# Nanobody mutants against a Bradyrhizobium DUF6894 domain-containing protein

Target sequence: MPRYFFNIHSAEPSTDDTGEDLPDDEAAWHDATVFAAEVLKDIDGRFRPGQEWSLEVTDEAGKLIFCINIRGAPRAERADRQKEEGRFT

Starting nanobody, numbered sequentially like the target: QVQLQESGGGLVQAGGSLRLSCAASGRTFSILSIGWFRQAPGKEREFVATISFIDGITYYTDSVKGRFTISRDNAKNTVYLQMNSLKPDDTAVYYCAARVRADGDVETPGAYDYWGQGTQVTVSS

The predicted pose of the binder on its target:
């Protein structure tokens, strides 16, 4: 089974030194989304606009497989939204 | 699954200090918080302190505030409880517990899914 590592980037970062053997990327994605949902529920009332929480999942070689980002962004002005979207690459 | 192992308990004179450790293993990325609870003979298990693995926020019960400090090793899944200015009333079995679901109040034992075996702290006068 492939081994996946679940690394957290937030105000309290965490590196997964153990990993979890999972059948495939689909199973790893499922575990990531379940955990992300718990995190978002847990930090309700403390997670403020301007803050970010990320989960990066890698294989044993350190290759990034996927990422989940949760970002509390301030409301952008509607006129400026199109210009800023053009800068996100 | 998550496994927890406490260490650092023992006998200490009033006014002394002890440092408890809680080492987590297994599926540790799923931990939202680790908390400490204590139980004296004939009493219910009571909340002592908790630390969030998500944003580092800590909370303490009033009777230990200013004397106890909960902290997390940044490289390990180990949580510490530094206990200073110990009093005989602090005598209890101390348990660490891991919360993996965002249900319930962090001050209640029912919010925690995994428990250590406990370590005895005895404070003599």
């Amino acid at each position: 089974m492939p081994r996946y590592f679940f690394n957290i980037h937030s105000a309290e970062p965490s590196t997964d030194d153990t990993g979890e053997d999972l059948p495939d990327d689909e199973a790893a994605w499922h575990d990531a989304t379940v955990f992300a949902a718990e995190v978002l529920k847990d930090i309700d009332g403390r997670f403020r606009p301007g803050q970010e929480w990320s989960l990066e999942v890698t294989d044993e070689a350190g290759k990034l497989i996927f990422c989940i980002n949760i970002r509390g962004a301030p409301r952008a002005e509607r006129a400026d939204r199109q210009k800023e979207e053009g800068r996100f690459t | 699954q998550v496994q927890l192992q406490e260490s650092g308990g023992g006998l200490v004179q009033a006014g002394g200090s002890l440092r408890l450790s809680c080492a987590a293993s297994g599926r540790t990325f799923s931990i939202l918080s680790i908390g400490w609870f204590r139980q004296a003979p004939g009493k219910e298990r009571e909340f002592v302190a908790t630390i969030s693995f998500i944003d580092g926020i800590t909370y303490y019960t009033d009777s230990v505030k200013g004397r106890f400090t909960i902290s997390r090793d940044n490289a390990k899944n180990t949580v510490y409880l530094q206990m200073n200015s110990l009093k005989p009333d602090d005598t209890a079995v101390y348990y660490c517990a891991a919360r993996v679901r965002a249900d319930g109040d962090v001050e209640t034992p029912g919010a925690y899914d995994y428990w250590g075996q406990g370590t005895q702290v005895t404070v003599s006068s």

All structures and binding outcomes here come from computational prediction, not from measurement.

## S52K/I54L

Problem: The starting binder is the baseline. In its CDR2, Ser52 grazes the target's Glu12, Asp42 and Arg46, while Ile54 packs against target Val39 and Ile43. What does S52K/I54L do?

Solution: Predicted binding is about the same, so the baseline stays. Leu54 keeps the hydrophobic contacts. Lys52 forms a salt bridge with target Asp42, perhaps offset by repulsion from target Arg46.

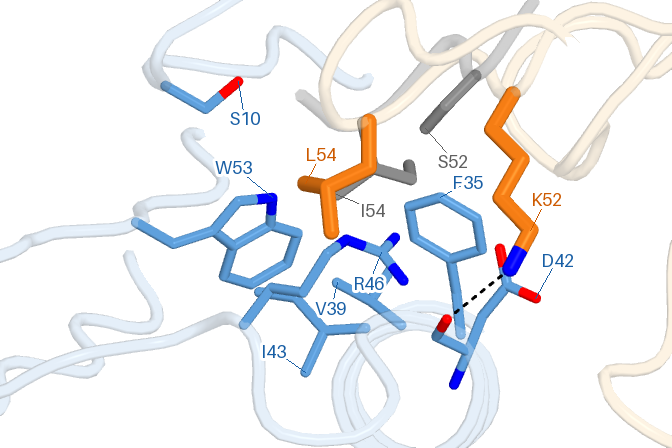
S52K/I54L near target Val39, Asp42, Ile43 and Arg46, with old side chains gray, new ones orange and target residues blue. In every panel, a dashed line is a polar contact in that particular model; the text counts only contacts that most of the models share.

## D55T/G56S/R101D

Problem: Binder Asp55 makes a salt bridge with target Arg46. Gly56 brushes target Glu12, and Arg101, in CDR3, brushes target Glu38. How does D55T/G56S/R101D fare?

Solution: The mutant is predicted to bind worse. Ser56 hydrogen-bonds to target Glu12 and Asp101 remains peripheral, but neutral Thr55 gives up the salt bridge, a plausible cost.

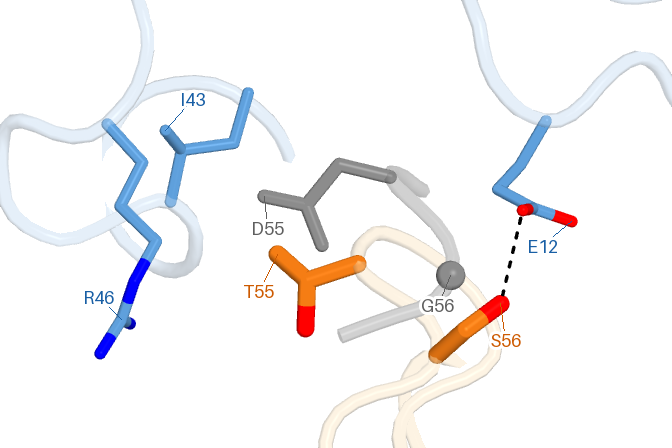
D55T/G56S beside target Glu12, Ile43 and Arg46.

## R27P/S30R/F53H

Problem: In CDR1, binder Arg27 rests on target Glu20 and forms salt bridges with it and Asp31. Ser30 only skims target Phe35, as Phe53 does target Glu12. What follows from R27P/S30R/F53H?

Solution: The modelled interface deteriorates sharply, leaving no reliable placement for the binder. Proline removes a charge and constrains the backbone, which may unsettle CDR1, though any of the mutations could contribute.

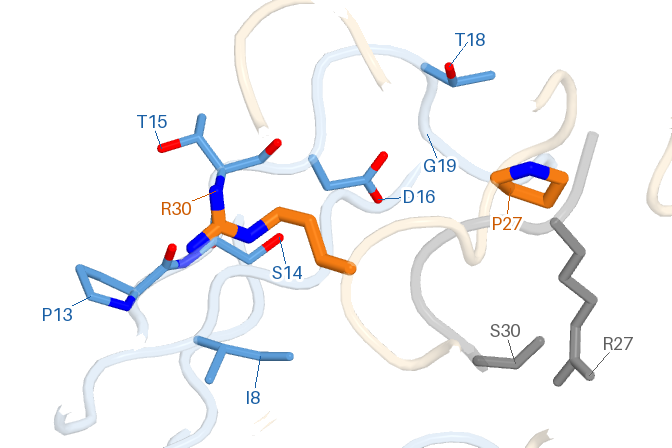
R27P/S30R, laid onto the baseline's pose, near target Asp16, Thr18 and Gly19.

## R27S/L32Y/I54T

Problem: Binder Arg27 pairs with target Glu20 and Asp31. Leu32 lies against the target's helical Glu38, Val39 and Asp42, and Ile54 against its Val39 and Ile43. What is the effect of R27S/L32Y/I54T?

Solution: It is expected to reduce affinity greatly, and the binding mode becomes uncertain. Lost salt bridges, a bulkier residue at 32 and a more polar one at 54 are all possible causes.

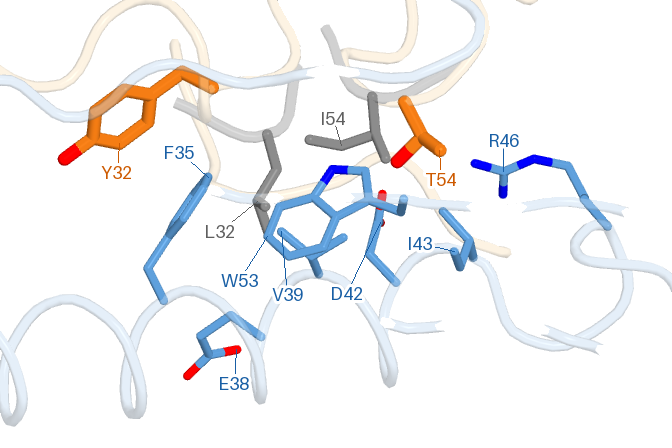
L32Y/I54T, overlaid on the baseline's pose, by target Glu38, Val39, Asp42 and Ile43.

## S30M/F53W

Problem: Binder Ser30 and Phe53 hardly reach target Phe35 and Glu12, respectively. How do the larger side chains of S30M/F53W compare?

Solution: The score is essentially level. Met30 still only grazes target Phe35, and Trp53 skims target Glu12 and Ser14, so the added bulk seems to find little to hold.

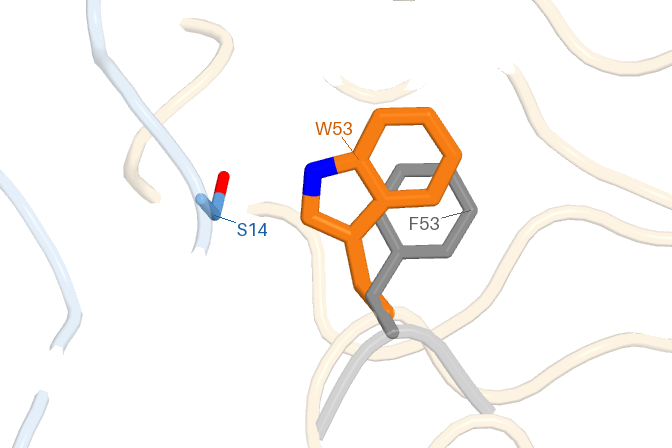
F53W next to target Ser14.

## R27W/R99H

Problem: Binder Arg27 forms salt bridges with target Glu20 and Asp31, and Arg99 with target Asp42. What happens with R27W/R99H?

Solution: Predicted binding is far worse, with no dependable pose. Giving up positive charge at both acidic sites together may be responsible.

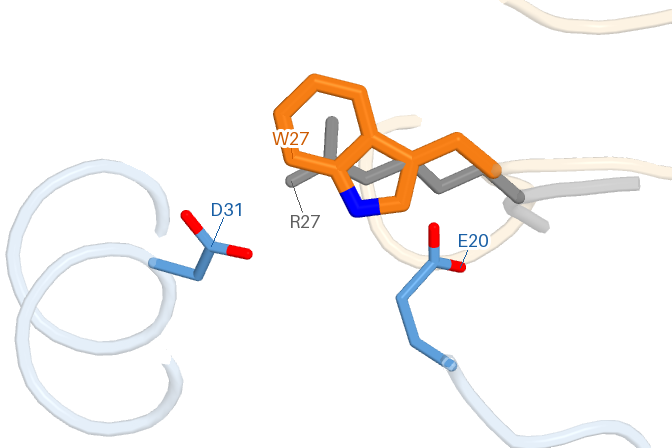
R27W with target Glu20 and Asp31.

## F29Q/S30Y/R101K

Problem: Binder Phe29 packs against target Phe6 and Phe35. Ser30 brushes that same Phe35, and Arg101 brushes target Glu38. Where does F29Q/S30Y/R101K stand?

Solution: The modelled interface improves, and this mutant becomes the baseline. Gln29 hydrogen-bonds to target Glu20. Tyr30 packs against target Asp31 and Phe35 and hydrogen-bonds to Glu20 and Asp31, while Lys101 stays marginal. Tyrosine's ring and hydroxyl probably suit this mixed aromatic and acidic patch, although no mutation is tested alone.

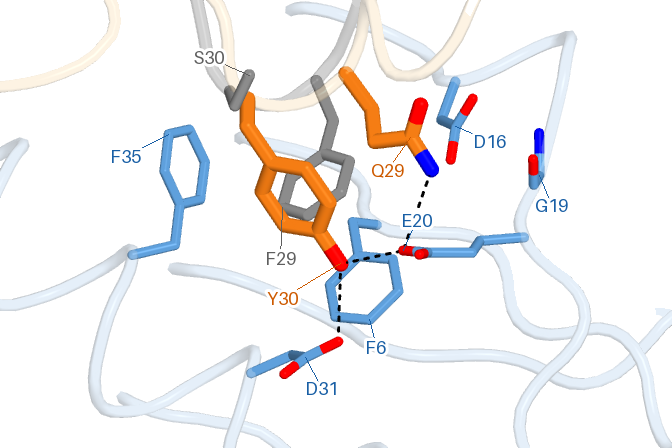
F29Q/S30Y among target Phe6, Glu20, Asp31 and Phe35.

## L32Y/D55E/G56A

Problem: Binder Leu32 sits on target Glu38, Val39 and Asp42, Asp55 pairs with target Arg46, and Gly56 skims target Glu12. What does L32Y/D55E/G56A bring?

Solution: The mutant is far inferior by the score and cannot be placed with confidence. Both mutants containing L32Y behave this way, suggesting that the ring crowds the target helix, though each carries other changes.

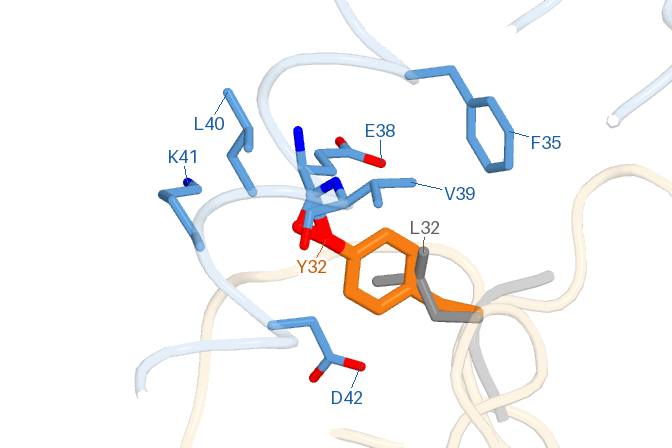
L32Y against target Phe35, Glu38, Val39 and Asp42.

## R27E/G56Q

Problem: Binder Arg27 now has its packing and salt bridge with target Glu20, and Gly56 lightly touches target Glu12. How does R27E/G56Q compare?

Solution: Expect reduced affinity. Gln56 packs against target Glu12, but Glu27 puts a negative charge close to target Glu20, likely turning attraction into repulsion.

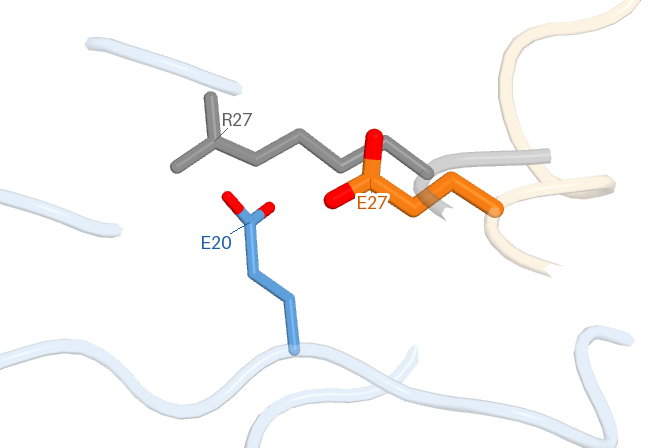
R27E beside target Glu20.

## R27Y/D105S

Problem: Binder Arg27 pairs with target Glu20, whereas Asp105 has no lasting contact with the target. What is predicted for R27Y/D105S?

Solution: The modelled interface deteriorates. Tyr27 packs against target Glu20 without a salt bridge, and Ser105 makes no stable contact. Here the charge pair appears to be lost without compensation, though D105S could also act indirectly.

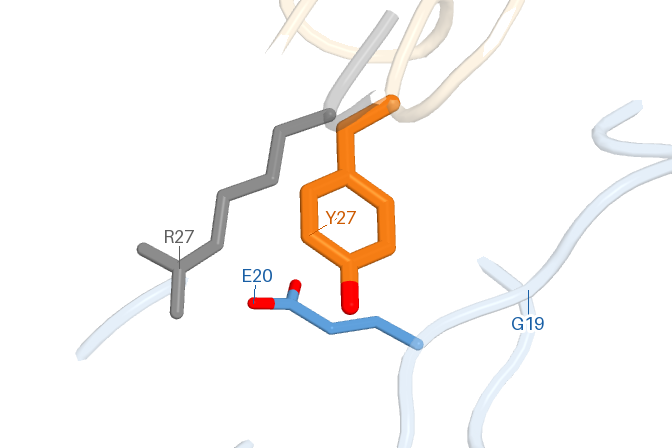
R27Y near target Gly19 and Glu20.

## R27Y/I57Y/D105S

Problem: Binder Arg27 pairs with target Glu20, Ile57 leans on target Arg46, and Asp105 has no steady partner. How does R27Y/I57Y/D105S do?

Solution: Predicted binding roughly matches the baseline, which is retained. Tyr27 packs against target Glu20, Tyr57 against target Arg46, and binder Ile54 gains a backbone hydrogen bond to target Ser10. As the only difference from the previous mutant, I57Y appears to recover the loss, perhaps because its ring suits arginine's flat, charged end.

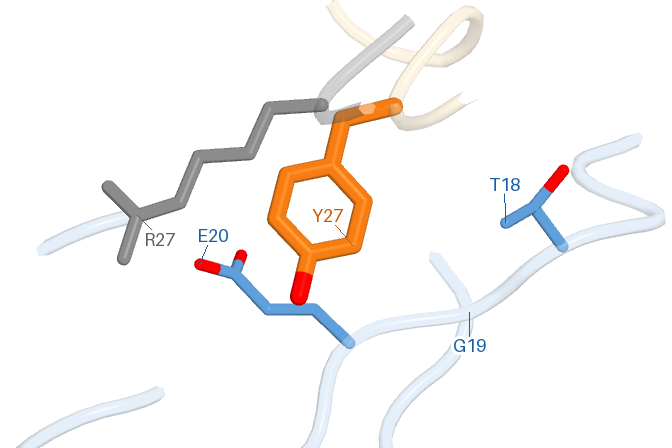
R27Y alongside target Thr18, Gly19 and Glu20.

## Y30Q/D103Q

Problem: Binder Tyr30 hydrogen-bonds to target Glu20 and Asp31 and packs against Asp31 and Phe35. Asp103 forms a salt bridge with target Lys41. What comes of Y30Q/D103Q?

Solution: This mutant is predicted to bind worse. Gln30 merely grazes target Phe35, and Gln103 has no steady contact. Either loss could outweigh a new hydrogen bond from binder Arg72 to target Ser14.

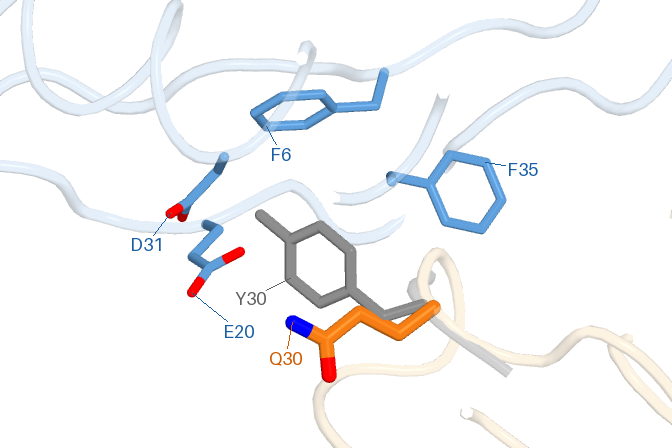
Y30Q with target Phe6, Glu20, Asp31 and Phe35.

## S52Y/R99Y/K101H

Problem: Binder Ser52 skims target Asp42 and Arg46, Arg99 pairs with target Asp42, and Lys101 brushes target Glu38. What does S52Y/R99Y/K101H change?

Solution: Expected affinity barely moves. Tyr99 loses the salt bridge, and binder Asp103 sits near the like charge of target Glu38. However, Tyr52 packs against target Asp42 and Arg46, His101 against target Glu38, and binder Ile54 gains a backbone hydrogen bond to target Ser10. Gains and losses may cancel.

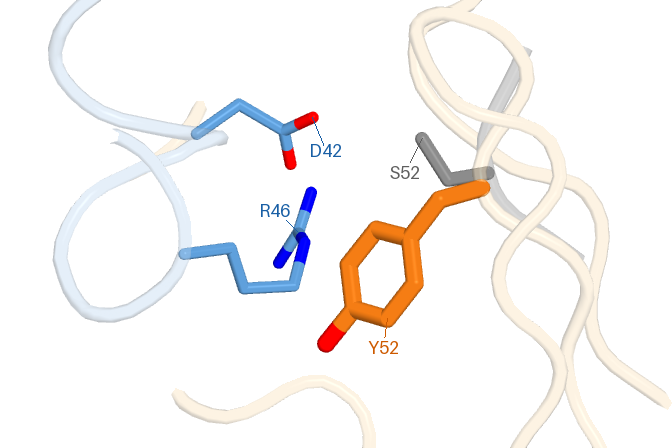
S52Y by target Asp42 and Arg46.

## Y30S/K101V/A102Y

Problem: Binder Tyr30 engages target Glu20, Asp31 and Phe35, and Lys101 grazes target Glu38. Ala102 makes a backbone hydrogen bond to target Glu38 and nestles against Lys41 and Asp42. How does Y30S/K101V/A102Y fare?

Solution: It falls far below the baseline by the score, and no trustworthy pose emerges. Serine cannot match tyrosine's reach at 30, and a ring may not fit alanine's space at 102.

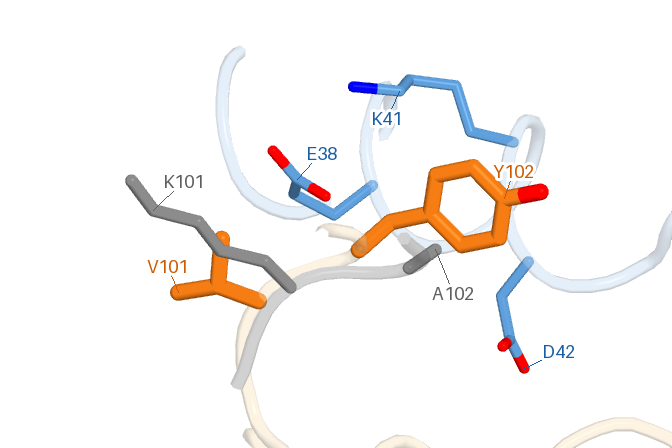
K101V/A102Y near target Glu38, Lys41 and Asp42.

## S52G/G56R

Problem: Binder Ser52 lightly touches target Asp42 and Arg46, as Gly56 does target Glu12. What is the result of S52G/G56R?

Solution: The pair is expected to reduce affinity. Arg56 gains packing and a salt bridge with target Glu12, but Gly52 loses touch, binder Ile54 stops packing against target Ile43, and binder Asp55 nears the like charge of target Asp42. CDR2 may have shifted unfavorably.

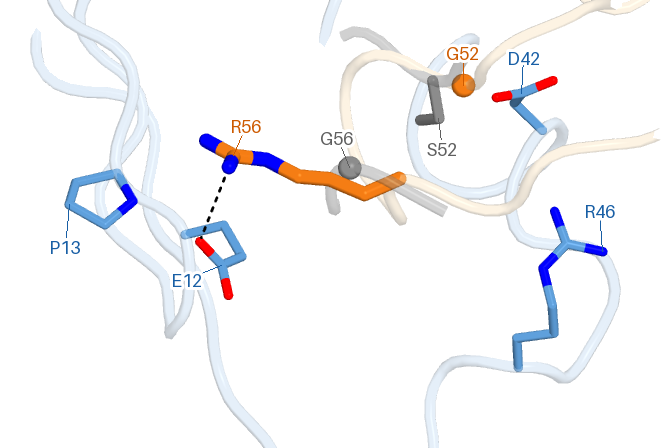
S52G/G56R around target Glu12, Pro13, Asp42 and Arg46.

## R27Y/I34T

Problem: Binder Arg27 packs and pairs with target Glu20, while Ile34 makes no steady target contact. What happens with R27Y/I34T?

Solution: The mutant is superior by the score and becomes the baseline. Tyr27 hydrogen-bonds to target Asp16 and lies along the loop formed by Asp16, Thr18, Gly19 and Glu20. Binder Gln29 gains hydrogen bonds to target Ser14 and to the backbones of Phe6 and Ser14. Since the earlier R27Y mutants bring no gain, Thr34 may help CDR1 settle from outside the interface, or their D105S may mask a benefit.

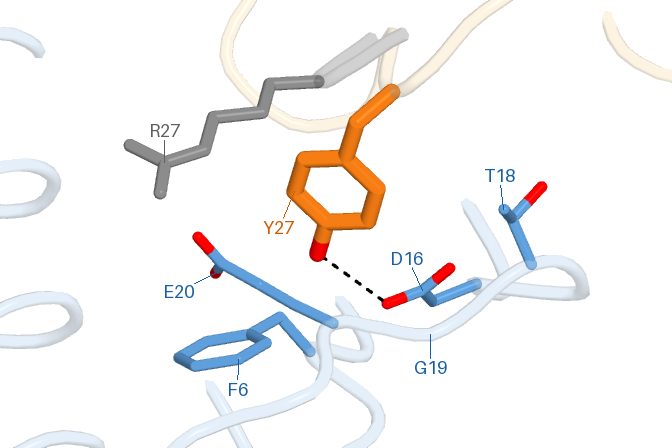
R27Y with target Phe6, Asp16, Thr18, Gly19 and Glu20.

## Y30L/S52R

Problem: Binder Tyr30 hydrogen-bonds to target Glu20 and packs against Phe35, and Ser52 skims target Asp42 and Arg46. How does Y30L/S52R compare?

Solution: The modelled interface deteriorates greatly. Leu30 packs against target Phe35, joined by binder Leu32, but the hydrogen bond is gone, and binder Tyr27 loses target Asp16 and Thr18. Arg52 packs against target Asp42 and Ile43 and hydrogen-bonds to the Asp42 backbone, yet approaches the positive Arg46. A loosened CDR1 and charge repulsion could both contribute.

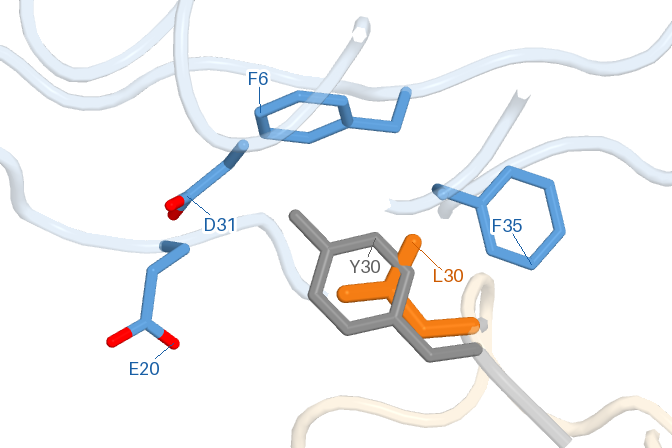
Y30L among target Phe6, Glu20, Asp31 and Phe35.

## What the predictions favor for this target

The best design carries R27Y/F29Q/S30Y/I34T/R101K. It is predicted to bind far better than the start, with moderate confidence in the modelled interface.

Final sequence: QVQLQESGGGLVQAGGSLRLSCAASGYTQYILSTGWFRQAPGKEREFVATISFIDGITYYTDSVKGRFTISRDNAKNTVYLQMNSLKPDDTAVYYCAARVKADGDVETPGAYDYWGQGTQVTVSS

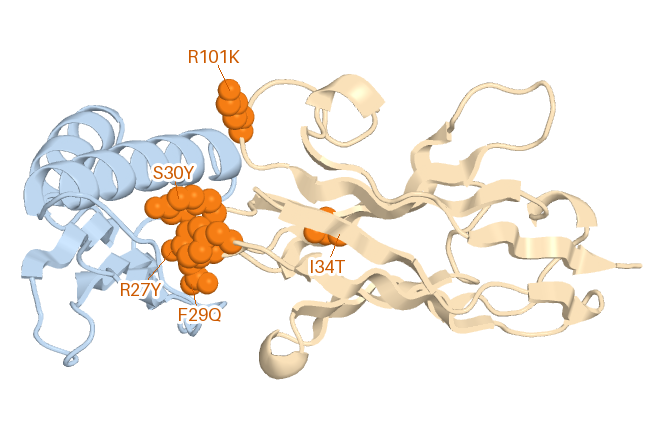
The final complex, with the target pale blue, the binder pale orange and side chains that differ from the start as orange spheres.

In CDR1, the predictions favor side chains that both pack and hydrogen-bond: Tyr27, accompanied by Thr34, along the target's Asp16–Glu20 loop; Gln29 at target Phe6 and Ser14; and Tyr30 between target Glu20 and Phe35. Framework Asn74 adds a hydrogen bond to the backbone of target Pro13.

Along the target helix, they favor compact nonpolar residues: Leu32, Ala102, and isoleucine or leucine at 54. Around these, binder Asp55, Arg99 and Asp103 complement target Arg46, Asp42 and Lys41, although Arg99 can be exchanged when other changes add packing. Isoleucine or tyrosine at 57 covers target Arg46.

The predictions argue against replacing Tyr30 or Gly56, placing tyrosine at 32 or 102, putting an acid at 27, or removing salt bridges without compensation. These cautions are inferences, because every mutant combines several mutations.